Engineer: The target is a bacterial DinB-like domain-containing protein, or possibly one domain of it.

Its sequence is MATPTPKEQFLDAYQREHATTMRVLRAYPPDQLDLRPHPASKTARELAWVFVLERGLGTKVYHNEFAGGVPSGKPPQPPESWDALLGALEKAHKDLGDLVRSTPDAKLSEKVKFMTGPKTLGDWSRMAFLWFMLHDEIHHRGQFSVYLRIAGGKVPSIYGPSADEPWL

The starting design, an 84-residue minibinder, is SDDEDGEEVFDDIKDAFDDAIDDEEDLNPFGLYMLYYDLSKDLDDDYELSIPYSPNDDGELVIILELKKGNEVESETYYVPLDN

A model of the two together, with the target as the first chain:
């Protein structure tokens, strides 16, 4: 029984989690993108845009752009249309996936510098950072599920049953 | 004046950054990038915000919050002890 390579393991999870993230995002009502559950919280549009920014972040870390600071430059803004935002996410997801797929295993094992946690600056491999990014996507997807329920949408089953998709 | 406007803009950015530095949650890799995004997205096009950092020999991360407008630069330096 062949053991998948680290790249194969990541790409499999990357695609599976994206499908789940898209199910949650596509369930969101497009006329509620300005919903802000609390004055200190992001709007639904802003939170959804984080998923796009995370893929861009993965590309920047791949190129070691965080070694001396936060990459500067005018940040991209979310589009007004929900369809355009979801399209931007699909493109960003595909582009990062293609980059990882085309990268030799030796390059994915090479270290890049960035903050690895609170008050921690460390050397992670590109692969370790890619897993960190994927876990962060899962975290933000959980946050977005709350927005979806507040907006009157139905929260799909993710890793287990939800109130809207019970397994029993 | 434009000089006073730039200093006032930096003071607002610095206040937000000070709050984020006190909240360890924003000092992870994604949090710091999202802070940069949030601080810079509404800046006029003639401003450039940057957050360079490097470790020093005393076990600290030296973070520089820097706002440029033309030849004018406002900056603040932070020293964050690194955990082992």

What does the site look like?

Analyst: Target helices present hydrophobic residues such as L53, L57 and F132 among the acidic E46, E54 and D136. The site also takes in a long loop from F66 to P78 and a stretch of strands and loop from F114 to W124. All the structures are computational predictions, and every outcome is computed from their interfaces rather than measured.

Engineer: Does Y33->M give the binder better predicted affinity than the starting design, our first reference?

Analyst: No, poorer predicted affinity. Y33, in the binder's second helix, rests against target L57 and F66. Methionine reaches the same residues, so the partners alone don't explain the drop. A flat, rigid ring may fit this patch better than a flexible chain. Y33 stays.

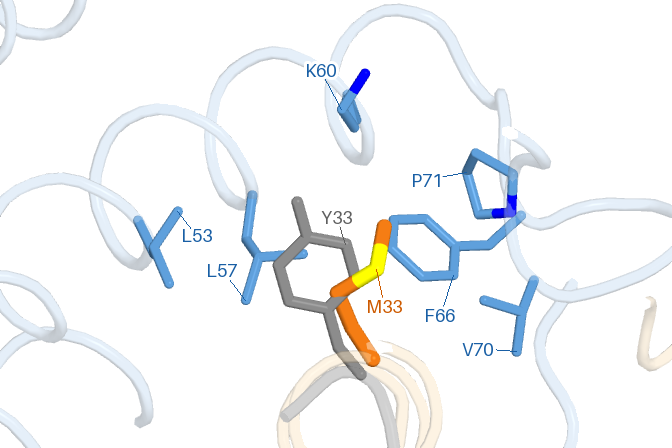
Y33->M near target L57, K60 and F66, with the old side chain gray, the new one orange and target residues blue. Here and below, any dashes link polar atoms that lie close in one sampled model; only those that persist from model to model count as bonds in the text.

Engineer: Would D26->F + S40->T hurt how the binder sticks?

Analyst: No, it's predicted to help, and this variant becomes the reference. Binder loop position 26 has no lasting contact with either side chain. Position 40, in the second helix, grazes target P75 as serine and also K74 as threonine. Binder Y33 gains packing against target K60 and P75, so the benefit may be indirect, and neither replacement can be credited alone.

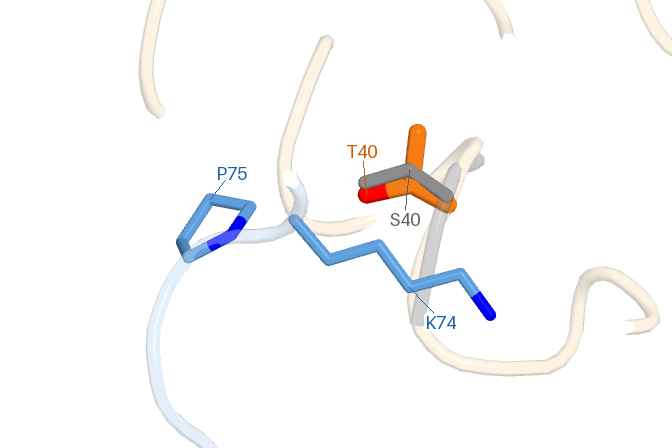
S40->T beside target K74 and P75.

Engineer: Could L27->M + Y53->R give a tighter hold?

Analyst: No, the predicted hold is far looser. In the reference, binder loop residue L27 touches target M115. Y53, in the binder's second strand, lies against target G68, G69 and M115 and hydrogen-bonds to the backbone of F66 and G68. The variant cannot be placed reliably, so its contacts are unknown. A charged arginine plausibly suits that uncharged surface poorly, but either replacement could be responsible. Both are dropped.

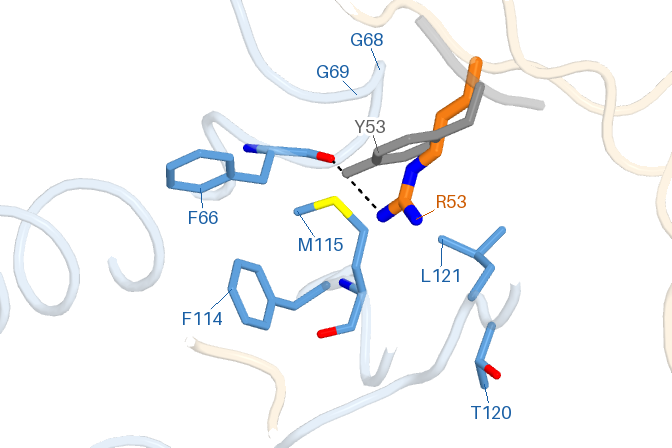
Y53->R with target F66, G68, G69 and M115.

Engineer: Summarise the binding consequence of Y33->F + D45->S.

Analyst: Reduced binding is predicted, so the reference stands. Without its hydroxyl, binder residue 33 keeps target L57, F66 and P75 but trades K60 for L53. Binder loop residue D45 forms a salt bridge with target K74, which the neutral serine only brushes. Losing that charge pair is a plausible cost, though the replacements aren't separated.

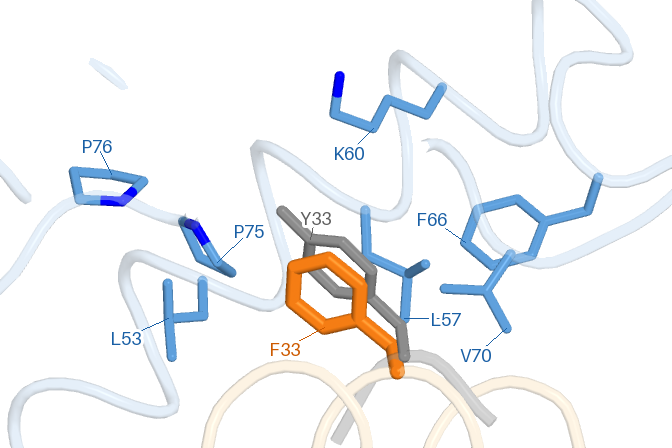
Y33->F among target L53, L57, K60, F66 and P75.

Engineer: Would Y53->F be a step backward?

Analyst: No, the prediction is more like standing still, and Y53 is retained. Phenylalanine loses the hydrogen bond to target F66 but keeps the main-chain bond with G68 and the packing on G69 and M115. Elsewhere, binder T40 gains a backbone hydrogen bond to target K74, while binder L82 leaves target T120. The hydroxyl appears dispensable when the ring remains.

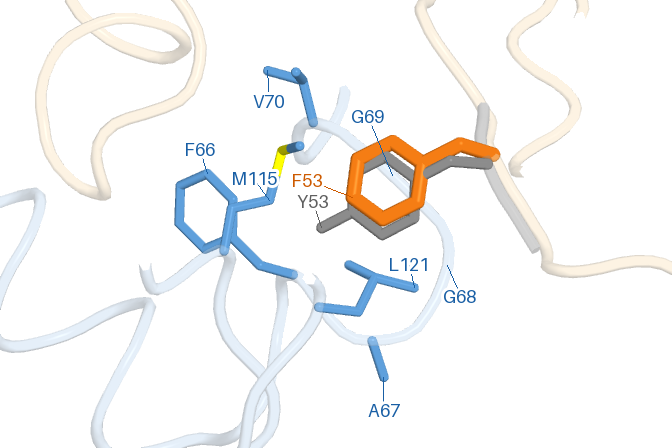
Y53->F beside target F66, G68, G69 and M115.

Engineer: Assume D23->N + L27->F is introduced. Is binding predicted to drop?

Analyst: No, it's predicted to rise, and both join the reference. Position 23, in the binder's first helix, makes no persistent contact before or after. Binder residue 27 shifts from target M115 to G117 and P118, adding a main-chain hydrogen bond with G117. Binder D83 also gains packing on target K119. Aromatic rings often sit well against proline and glycine, which may help here, although F27's contribution isn't isolated.

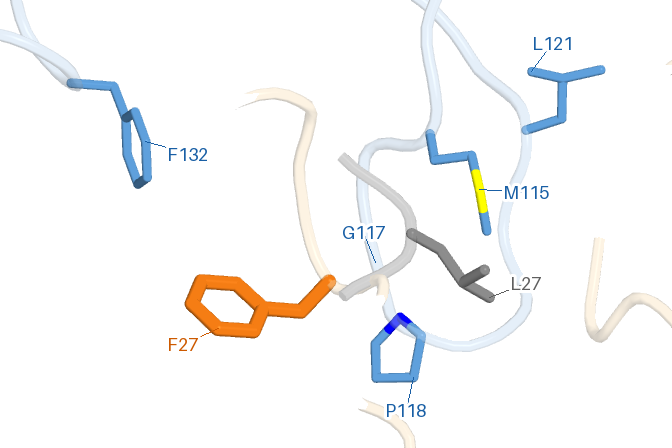
L27->F near target M115, G117 and P118.

Engineer: Does F26->M + Y53->H give better predicted affinity than the reference has?

Analyst: No, far poorer predicted affinity, so neither is kept. Binder F26 by now rests on target M115, which methionine scarcely reaches. Histidine preserves binder Y53's contacts and even adds target M115 and a hydrogen bond to G69, while binder K41 loses a backbone bond to target K74. These shifts don't readily explain so large a drop. One or both positions may prefer a larger, hydrophobic ring.

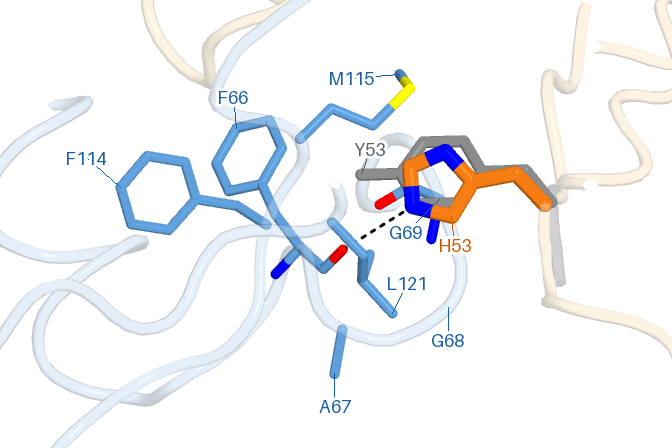
Y53->H with target F66, G68, G69 and M115.

Engineer: Would L61->F + D83->E hurt how the binder sticks?

Analyst: Yes, it's predicted to hurt, and the reference is unchanged. Position 61, in the binder's third strand, extends its reach from target M115 to F114 and L121 as well. Binder loop residue 83 keeps its contacts with target K119 and adds a salt bridge. However, binder P29 loses target V61, and binder F30 loses target H140, while each gains another partner. Extra bulk may reseat the binder, so added contacts need not mean a better fit.

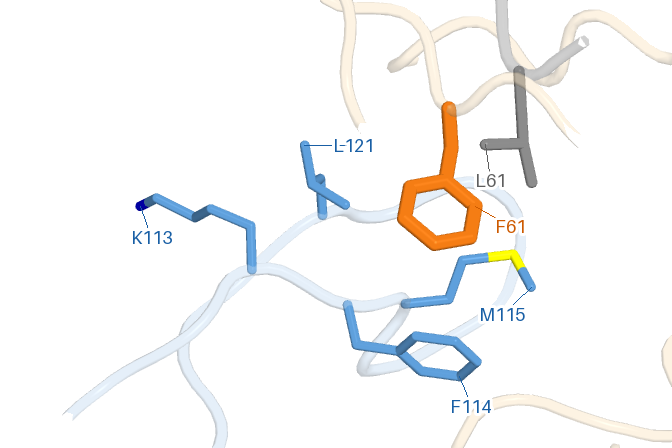
L61->F against target F114, M115 and L121.

Engineer: Could F30->G give a tighter hold?

Analyst: Yes, a far tighter hold is predicted, and this is the new reference. Binder loop residue F30 presses on target V50, E54, L57, D136 and H140, whereas glycine just skims F132 and D136. Meanwhile, binder E24 and F27 gain packing on target K119, and F27 also on T120. The ring may have been shielding acidic groups from water without offering hydrogen bonds, or glycine's flexibility may let the loop settle better.

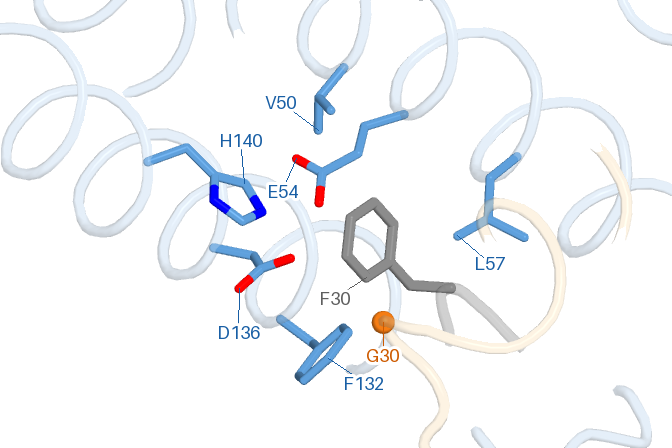
F30->G among target E54, L57, F132, D136 and H140.

Engineer: What is the binding consequence of E24->T?

Analyst: Greatly reduced binding, by prediction. Binder loop residue E24 lies along target P118 and K119 and hydrogen-bonds to the K119 backbone. Threonine only grazes P118, and binder F26 and F27 lose target M115 and T120, respectively. The short, branched side chain probably lacks the reach to anchor this loop. E24 stays.

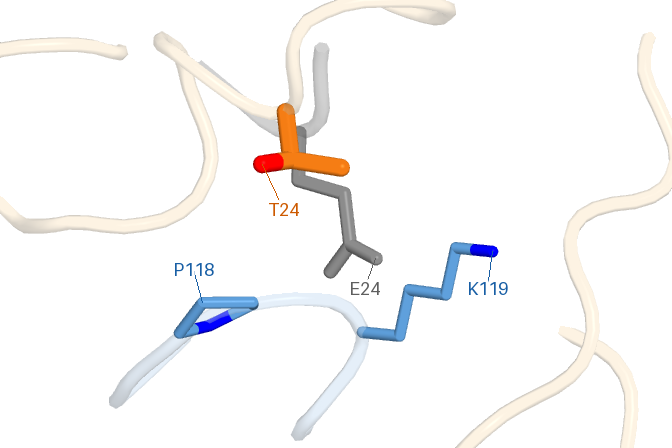
E24->T beside target P118 and K119.

Engineer: Would E24->P be a step backward?

Analyst: Yes, predicted binding worsens sharply, so the reference holds. Proline sits against target P118 but gives up K119, and its side chain cannot hydrogen-bond. Binder F26 and F27 again lose packing. Together with threonine, this suggests that glutamate's reach to K119 supports the neighbouring loop residues.

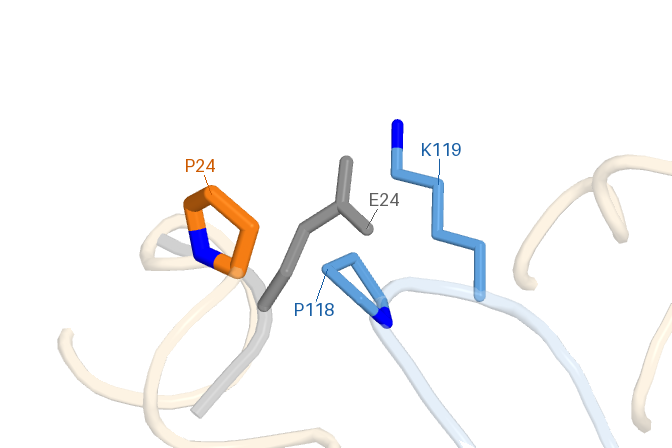
E24->P beside target P118 and K119.

Engineer: Assume Y36->N + L82->Q is introduced. Is binding predicted to drop?

Analyst: Yes, it's predicted to drop steeply, and neither carries forward. In the binder's second helix, asparagine retains Y36's partners, target V70 and P75, and bonds to the G73 backbone. Binder loop residue 82 swaps light contact with target K119 through L121 for a hydrogen bond to the L121 backbone. But binder D83 loses its main-chain bond with target K119. New polar bonds may not repay that loss and the reduced hydrophobic surface, though each replacement's share is unknown.

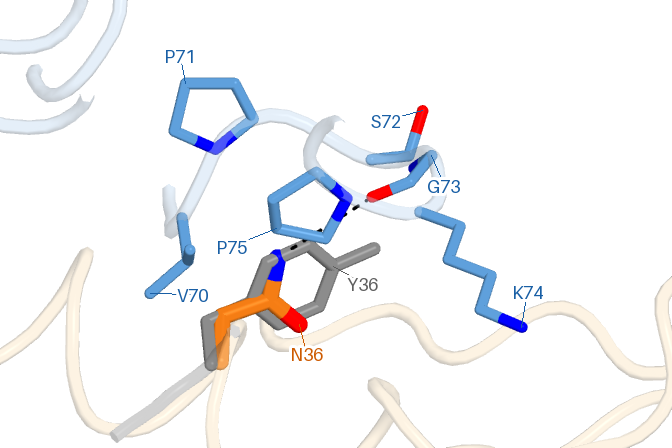
Y36->N along target V70, G73 and P75.

Engineer: Does K41->N improve on the reference's predicted affinity?

Analyst: No, computed affinity is far poorer. K41, in the binder's second helix, makes a salt bridge with target E46 and backbone hydrogen bonds to K74 and Q77. Asparagine bonds only to Q77, and packing by binder E24, F26 and F27 also thins. Lysine's length and positive charge seem important for engaging E46, and it stays.

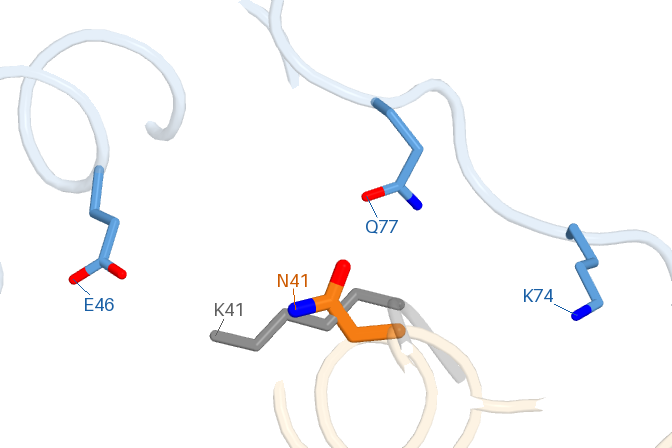
K41->N with target E46, K74 and Q77.

Engineer: Would E48->L hurt how the binder sticks?

Analyst: No, no real effect is predicted, and the reference keeps E48. This residue in the binder's first strand hardly meets target S72, and leucine only brushes S72 and G73. Binder Y36 picks up target G73 without evident benefit. Position 48 seems too peripheral for this swap to matter.

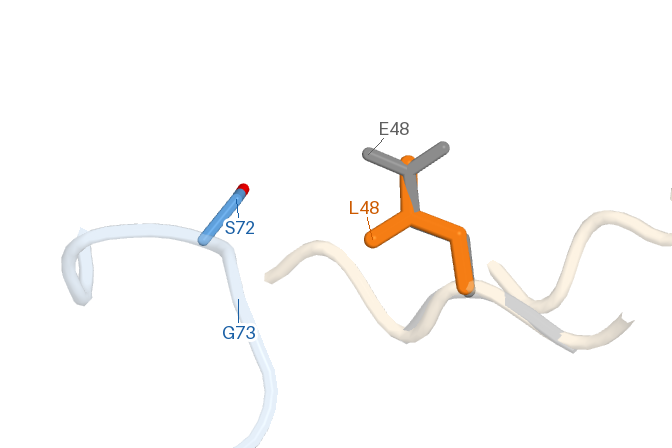
E48->L near target S72 and G73.

Engineer: Could L61->Y give a tighter hold?

Analyst: No, the modelled hold is much looser, so L61 remains. Leucine now only grazes target L121, whereas tyrosine packs there and bonds to its backbone. Yet binder E24 loses packing on target P118 and K119, and binder F27 loses target T120. As in the variant containing F61, a large ring may gain local contact at the expense of the fit elsewhere.

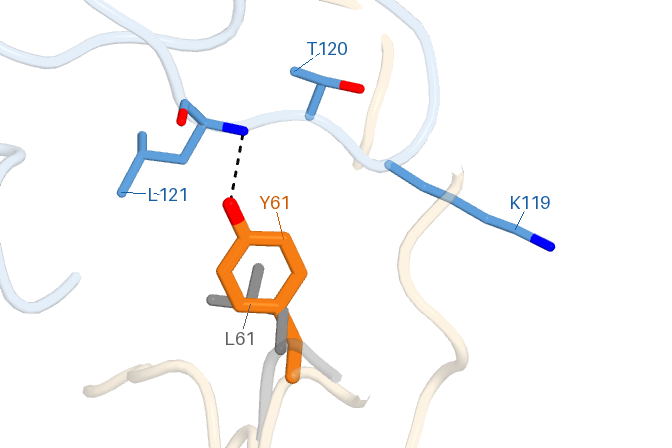
L61->Y beside target K119, T120 and L121.

Engineer: Summarise what F27->L + L82->F does to binding.

Analyst: Predicted binding is greatly reduced, and neither replacement is adopted. Binder F27 spreads over target M115, P118, K119 and T120, while leucine merely skims T116, P118 and K119. Binder residue 82 goes from light contact to packing on target K119, which binder E24 stops packing against. Losing the ring at 27 is a likely cost, but F82 may also intrude.

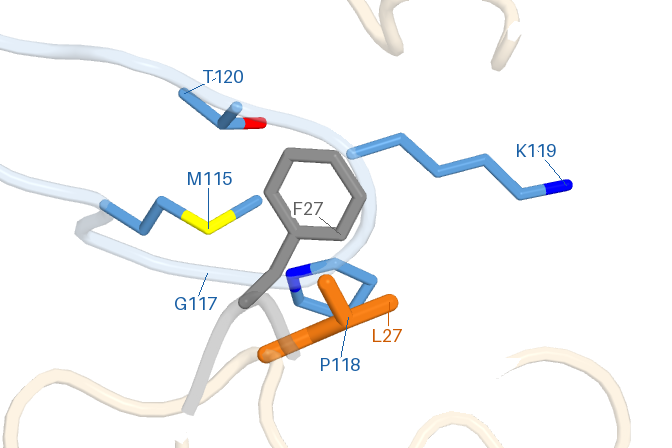
F27->L with target M115, P118, K119 and T120.

Engineer: Which design comes out best overall?

Analyst: The one carrying D23->N + D26->F + L27->F + F30->G + S40->T. It is predicted to bind far better than the start, with a confidently modelled interface.

Its sequence is SDDEDGEEVFDDIKDAFDDAIDNEEFFNPGGLYMLYYDLTKDLDDDYELSIPYSPNDDGELVIILELKKGNEVESETYYVPLDN

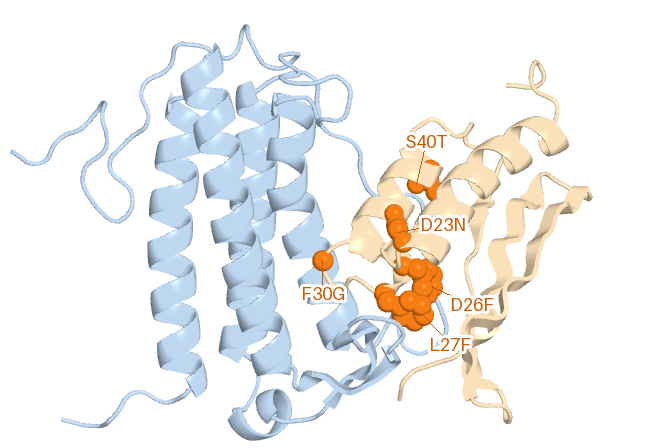
The whole final complex, with the target pale blue, the binder pale orange and side chains that differ from the start as orange spheres.

Engineer: What does this target want from a binder?

Analyst: The predictions favor a binder loop fitted to target M115 through T120, with long, polar E24 and aromatic F26 and F27, although the rings are only judged in paired replacements. At binder position 30, near target E54 and D136, glycine is strongly preferred to phenylalanine.

In the binder's second helix, hydrophobic L32 and M34 and aromatic Y33, Y36 and Y37 cover target L53, L57, F66, V70 and P75. Positive K41 and negative D45 on the binder pair with target E46 and K74. Binder I51, Y53 and D83 supply main-chain hydrogen bonds, and position 53 takes tyrosine or phenylalanine about equally well.

The predictions argue against shortening binder E24 or K41, exchanging Y33 for methionine, or putting a large ring at 61. Variants with arginine or histidine at 53, or with polar amides at both 36 and 82, also fare poorly. Above all, they disfavor gaining a local contact while loosening the binder loop around E24 and F27.